The target is GABA type A receptor associated protein like 1: MKFQYKEDHPFEYRKKEGEKIRKKYPDRVPVIVEKAPKARVPDLDKRKYLVPSDLTVGQFYFLIRKRIHLRPEDALFFFVNNTIPPTSATMGQLYEDNHEEDYFLYVAYSDESVYGKKKALQTRVAAGLGTKEGTLVWH

The starting binder is a nanobody, numbered sequentially along its chain: QLQLVESGGGLVQAGGSMRLSCAASGTIDELVTGWHRQAPGKQRELVAKIFFGTAKYDDSVKGRFTISRDNTKNTVYLQMNSLKVEDTAVYYCAAYSLEGSFKEYWGQGTQVTVSS

This is the structural model for those sequences.
Amino acid sequence: MKFQYKEDHPFEYRKKEGEKIRKKYPDRVPVIVEKAPKARVPDLDKRKYLVPSDLTVGQFYFLIRKRIHLRPEDALFFFVNNTIPPTSATMGQLYEDNHEEDYFLYVAYSDESVYGKKKALQTRVAAGLGTKEGTLVWH
Amino acid sequence: QLQLVESGGGLVQAGGSMRLSCAASGTIDELVTGWHRQAPGKQRELVAKIFFGTAKYDDSVKGRFTISRDNTKNTVYLQMNSLKVEDTAVYYCAAYSLEGSFKEYWGQGTQVTVSS
């Protein structure tokens, strides 16, 4: 996955920062959050987060939805290593399983359930709503 | 600069109840807010925290303490029931952002003394 944070900062600086953060805040995890390529949702004004390890993915998801001003009916998906993480997991467990060599966890968000996919314009009726995870909303 | 001001501390008998309040000078909607305490000769420890309506508690206070938040009043509450002598401490209100500078905000503290 492509992240502007990595383009803006060399690996050695990111790793030093990540190590420092983890030492200073052992009960929190550093997370980079960026919009997926071609996603039709607002950008975040801030991309770097220090998140309590015991916060659930679902709680962090609601924070990001509020920050980009999504309506309840608007679709949003997180991607970590091209996979949608379960909302019941803690951010601490997600970090331990998926952090990069620079000690950051990288999270992309999109209105599409497939990373990097651009949503085509459609006129069909919405199919209905499923669970809180992986649910598609037809336009 | 966010300011936090605690109130409601004092003396109480064991088994009693007390409610602490923390008034913030600005919005706390997207902050992690909570209470820490420091007993004499001990390190400051987390008591409870709340974020988006979800509360987490230290094991020593579960079932006895309840944290709540009123975002319209920018106020965090700690309802303390079934108080024990070991709950005697200075209680601090704290808040922090998950983003940006990772700045933490602390109150001055309020003394809670539980007498046997």

Every structure and binding effect described here is computed rather than measured.

Under V32L+L98D, the binder's predicted affinity moves downward. Its V32 only grazes target P52, but L98 pairs its backbone with target L50 and nestles among V51, P52 and L63. The candidate cannot be placed reliably on the target. Burying a charge at 98 is a plausible cause, though neither replacement is tested alone. The starting design remains the template, the best design so far and the base for new candidates.

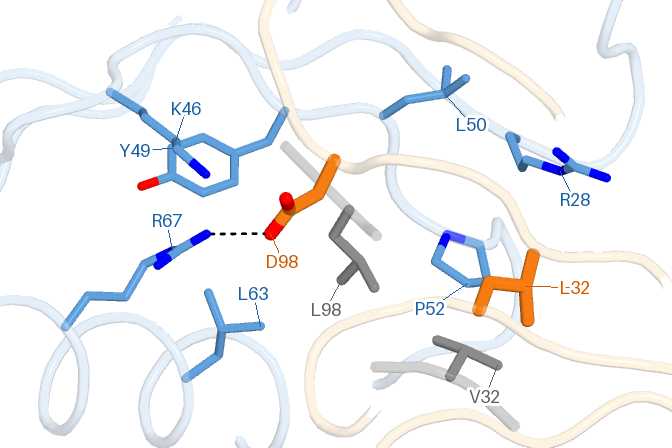
V32L+L98D near target R28, Y49, L50, P52 and L63, with old side chains gray, new ones orange and target residues blue. The close-ups each come from a single predicted structure, whose polar contacts are dashed; the discussion ignores those that don't recur across predictions.

If F52P goes ahead, the template is expected to remain the better binder. In CDR2, F52 rests against F62 and L63 on a target helix, whereas the proline version finds no convincing pose. Proline removes the aromatic surface and restricts the backbone, and either could hurt.

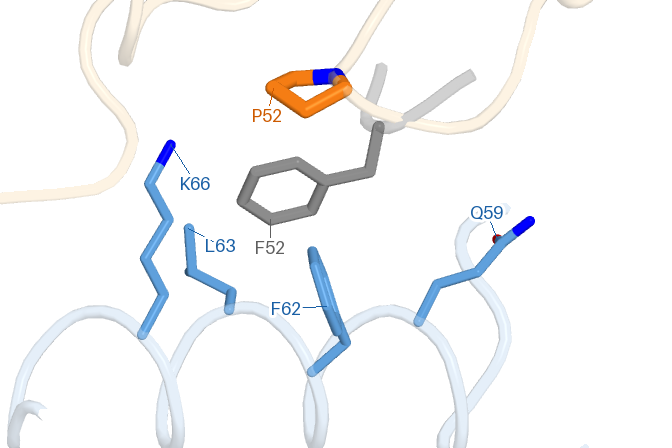
F52P beside target Q59, F62, L63 and K66.

With T54I+E99D in place, the binder is predicted to outperform the template, and takes over that role. Binder position 54 trades a hydrogen bond to target Q59 for close packing. In CDR3, the shorter D99 keeps the salt bridge to target R67 and adds one to K46, while binder D29 and E30 pick up target K66. The gain cannot be assigned to either replacement alone.

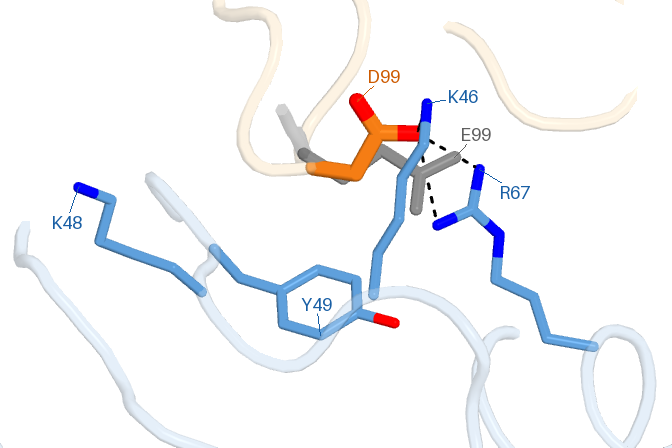
E99D among target K46, K48, Y49 and R67.

On this prediction, G100D would make binding about the same. The aspartate keeps glycine's backbone hydrogen bond with target K48, leans on that residue and forms a salt bridge with K46. Nonpolar contacts lost by binder L98 and F102 may offset the additions. G100 stays.

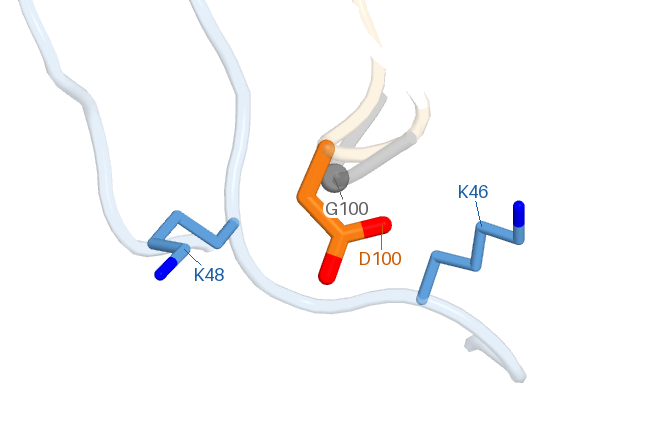
G100D next to target K46 and K48.

With E104D, the modelled binder holds the target more firmly and becomes the template. Both acids pair with target R28, but binder F102 now gains a backbone hydrogen bond to target Y25. The shorter side chain may let the loop settle better around the same charge pair.

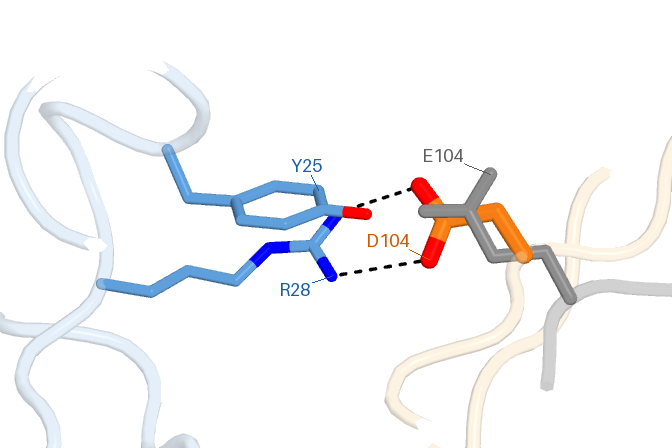
E104D with target Y25 and R28.

Under F102G, the computed affinity hardly moves. Glycine keeps the backbone bond to target Y25 but gives up the ring's contacts with I21, K48, Y49 and L50. The contacts do not explain why that costs so little. The template keeps F102.

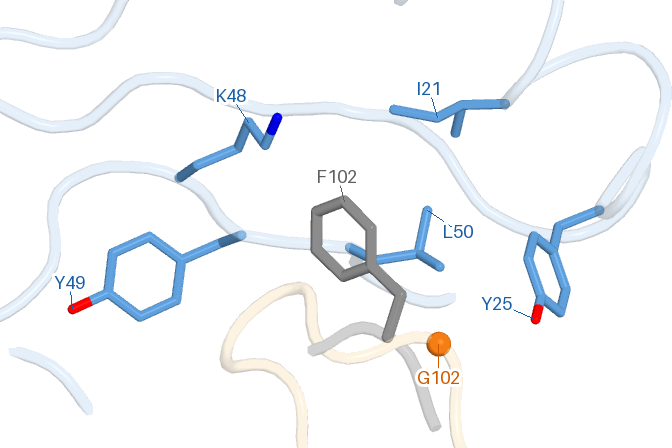
F102G near target I21, Y25, K48, Y49 and L50.

If Y96W goes ahead, the template is predicted to be the better binder. Tyrosine lies against both R28 and P52 of the target, while tryptophan touches only R28, and binder K56 loses its salt bridge to target D54. The larger ring seems to fit poorly, and Y96 stays.

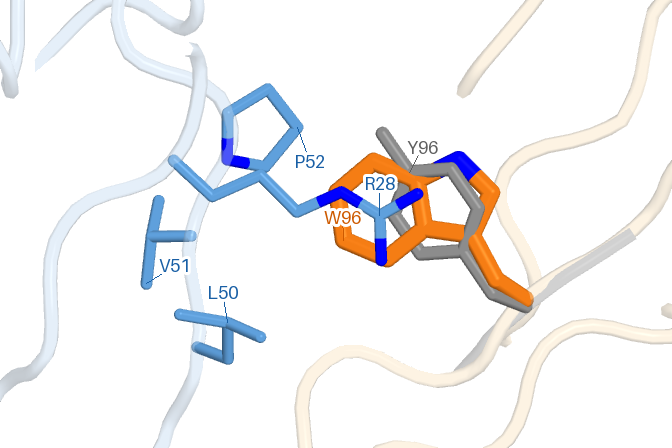
Y96W beside target R28, L50, V51 and P52.

With D99A in place, the binder roughly matches the template in predicted binding. Alanine still touches target Y49 but loses the contact with K46 and the salt bridge to R67. Exposed charge pairs compete with water, which may be why this one seems dispensable. The template is unchanged.

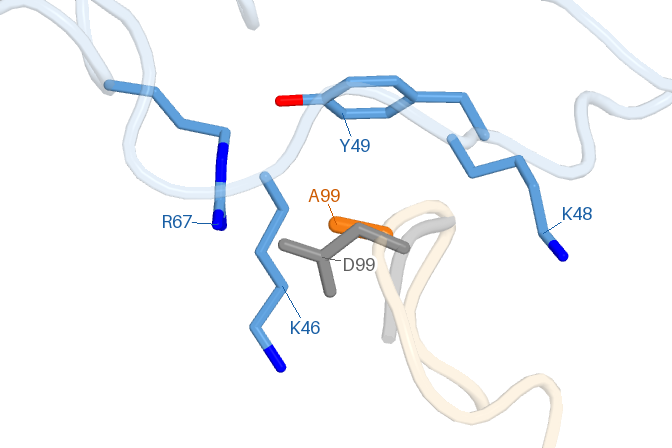
D99A among target K46, K48, Y49 and R67.

By the calculation, Y96P+D104N would make binding far weaker. The pair removes both the ring that covers target R28 and P52 and the charge that complements R28, and no reliable pose emerges. Weakening two holds on the same arginine is a likely cause, though proline may also distort CDR3.

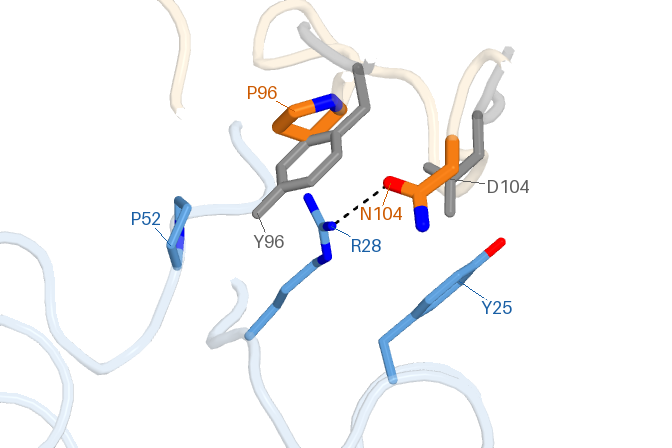
Y96P+D104N with target Y25, R28 and P52.

With Y96L+S97K, the binder is predicted to hold the target more firmly, and both replacements enter the template. Leucine preserves the contacts with target R28 and P52, so no ring is needed there. Binder S97 only brushed target R67, and K97 sits near the like charge of target K46. Binder L98 also loses touch with target L63, and binder F102 its bond to target Y25, so the contacts leave the gain unexplained.

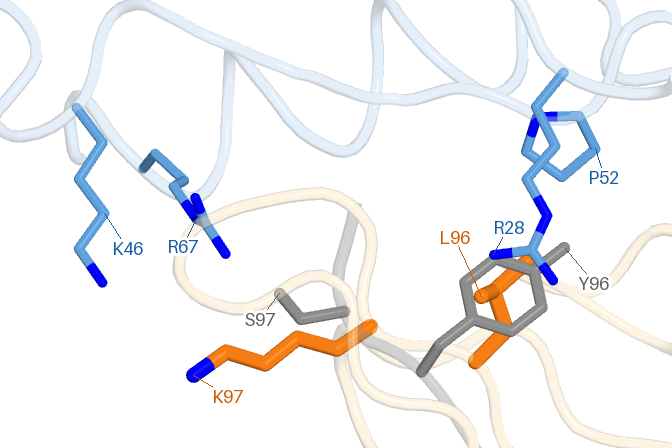
Y96L+S97K near target R28, K46, P52 and R67.

Under L96W+L98F, the predicted affinity falls steeply. Tryptophan again misses target P52. Binder F98 keeps the backbone bond with target L50 but shifts from P52 to Y49, F60 and L63. Further away, the binder loses links to target Q59 and K66, suggesting that the combined bulk unseats it from the helix.

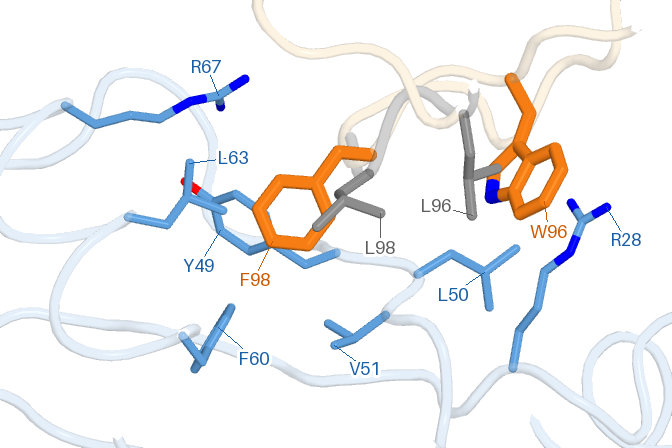
L96W+L98F among target R28, Y49, L50, F60 and L63.

If D99E goes ahead, the template is expected to be about matched as a binder. Glutamate lies more fully against target R67 and keeps the same salt bridge, while binder K97 is no longer close to target K46. Acid length seems to matter little here, and D99 stays.

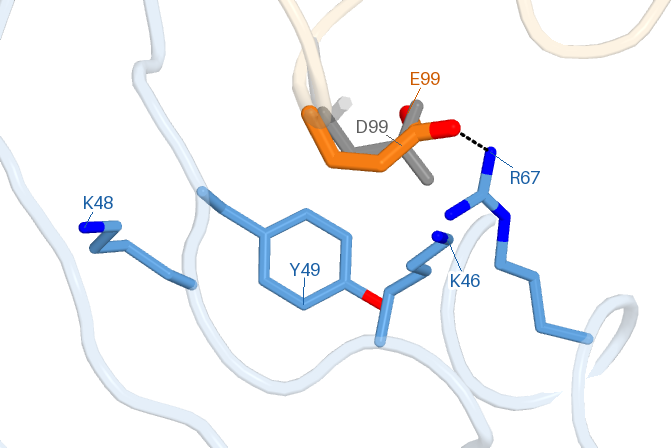
D99E beside target K46, K48, Y49 and R67.

With L98V in place, the modelled binder performs about as well as the template. Valine retains the backbone bond with target L50 and touches V51 instead of P52. Either compact nonpolar side chain appears to serve, and the template keeps leucine.

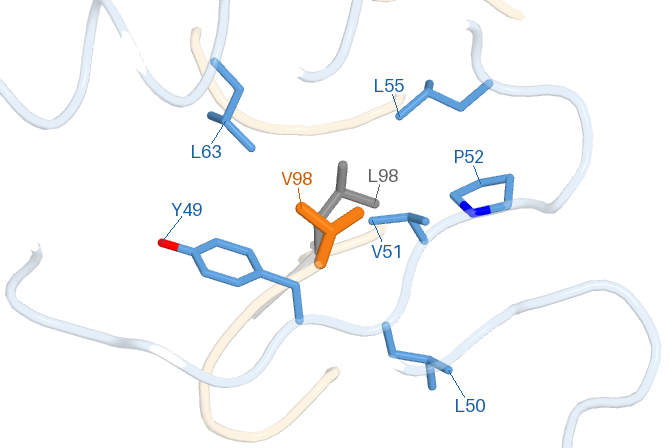
L98V near target L50, V51, P52 and L63.

On this prediction, F51P+L96M would make binding much weaker. Binder F51 spans target L55, Q59 and L63 and makes a backbone hydrogen bond to Q59, whereas proline reaches only L55. Binder F52 and I54 also lose helix contacts. Methionine keeps leucine's partners, target R28 and P52, so suspicion falls on the proline, although it is not tested alone.

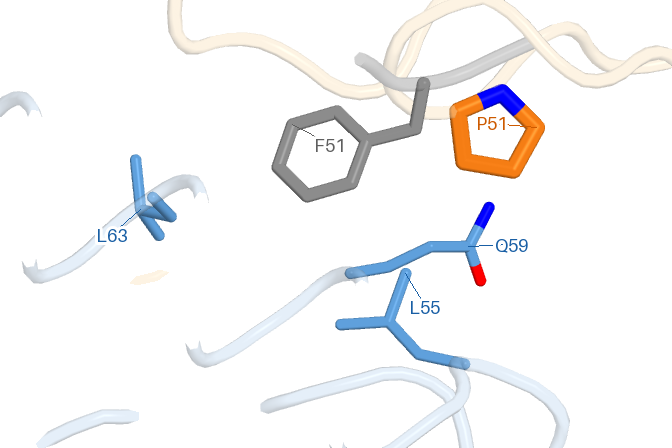
F51P with target L55, Q59 and L63.

With F102G, now on the template carrying L96 and K97, the binder is predicted to hold the target more firmly, and the replacement is carried forward. The ring's contacts with target K48, Y49 and L50 give way to a backbone hydrogen bond to R28. Binder G100 bonds with the backbone of target K48, and binder L98 and D99 settle against target L63 and R67. The same replacement was neutral earlier, so glycine's flexibility may pay off only with suitable neighbours.

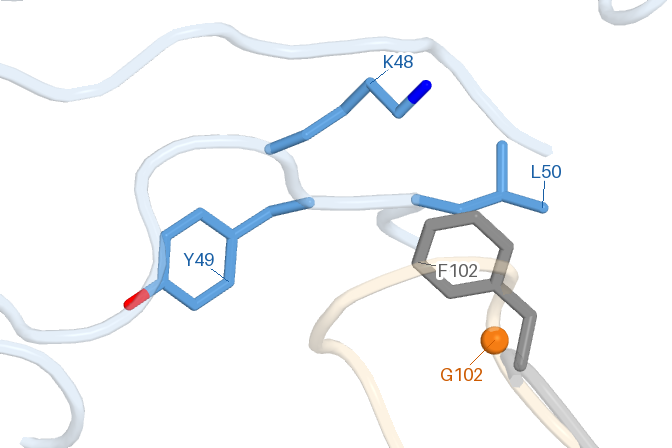
F102G beside target K48, Y49 and L50.

Under L96D, the computed affinity drops sharply. Aspartate forms a salt bridge with target R28 but sacrifices leucine's packing against R28 and P52, and binder D99 loses its hold on target Y49 and R67. A complementary charge appears to be a poor substitute for nonpolar contact here.

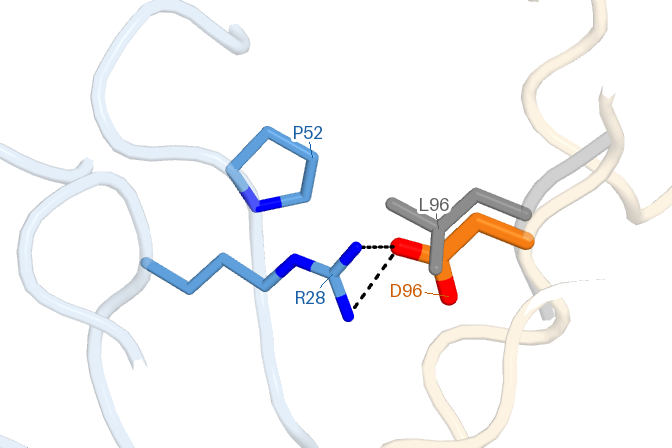
L96D next to target R28 and P52.

If L96G+D104G goes ahead, the template is predicted to be by far the better binder. The glycines strip away the side chain resting on target R28 and P52 and the acid paired with R28, leaving no dependable pose. Lost contacts and a floppier CDR3 could both contribute.

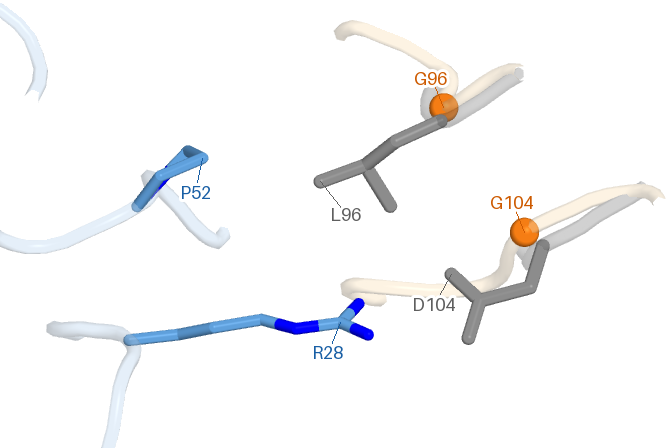
L96G+D104G laid onto the template's pose, with target R28 and P52.

The best design overall carries T54I+Y96L+S97K+E99D+F102G+E104D and is predicted to bind far better than the start, with a confidently modelled interface: QLQLVESGGGLVQAGGSMRLSCAASGTIDELVTGWHRQAPGKQRELVAKIFFGIAKYDDSVKGRFTISRDNTKNTVYLQMNSLKVEDTAVYYCAALKLDGSGKDYWGQGTQVTVSS

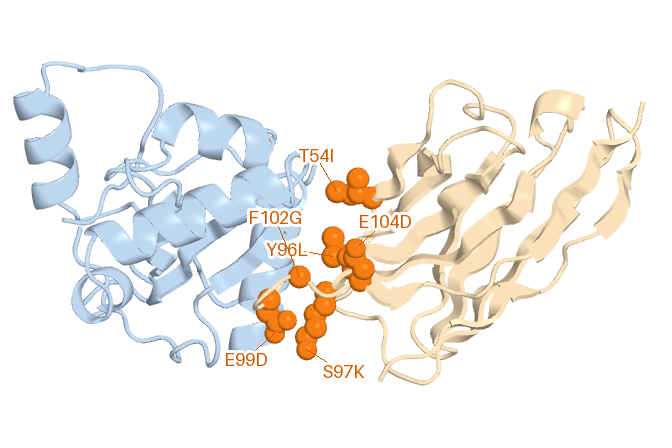
The whole final complex, with the target pale blue, the binder pale orange and side chains that differ from the start as orange spheres.

The predictions favor a binder that grips both the target's strands and its neighbouring helix. On the strand side, binder position 96 wants an uncharged side chain that covers target R28 and P52 together, leucine in the best design. Position 104 wants an acid facing that arginine, with aspartate ahead of glutamate. Leucine or valine suits position 98, whose backbone pairs with target L50. Position 99 accepts either acid or alanine, and glycine at 102 can help, depending on the rest of the loop.

On the helix side, the favored designs keep phenylalanines at binder positions 51 and 52 against target Q59, F62 and L63. Complementary charges surround them, with binder D29 and E30 facing target K66 and R67, and binder K49 and K56 facing target D54, though none of these is varied.

The predictions count against tryptophan or aspartate at 96 and proline at 52. They also disfavor the paired replacements that put proline at 51, put charge or extra bulk at 98, or weaken 96 and 104 together. An added salt bridge does not by itself promise stronger predicted binding, especially when it costs well-fitted nonpolar contact.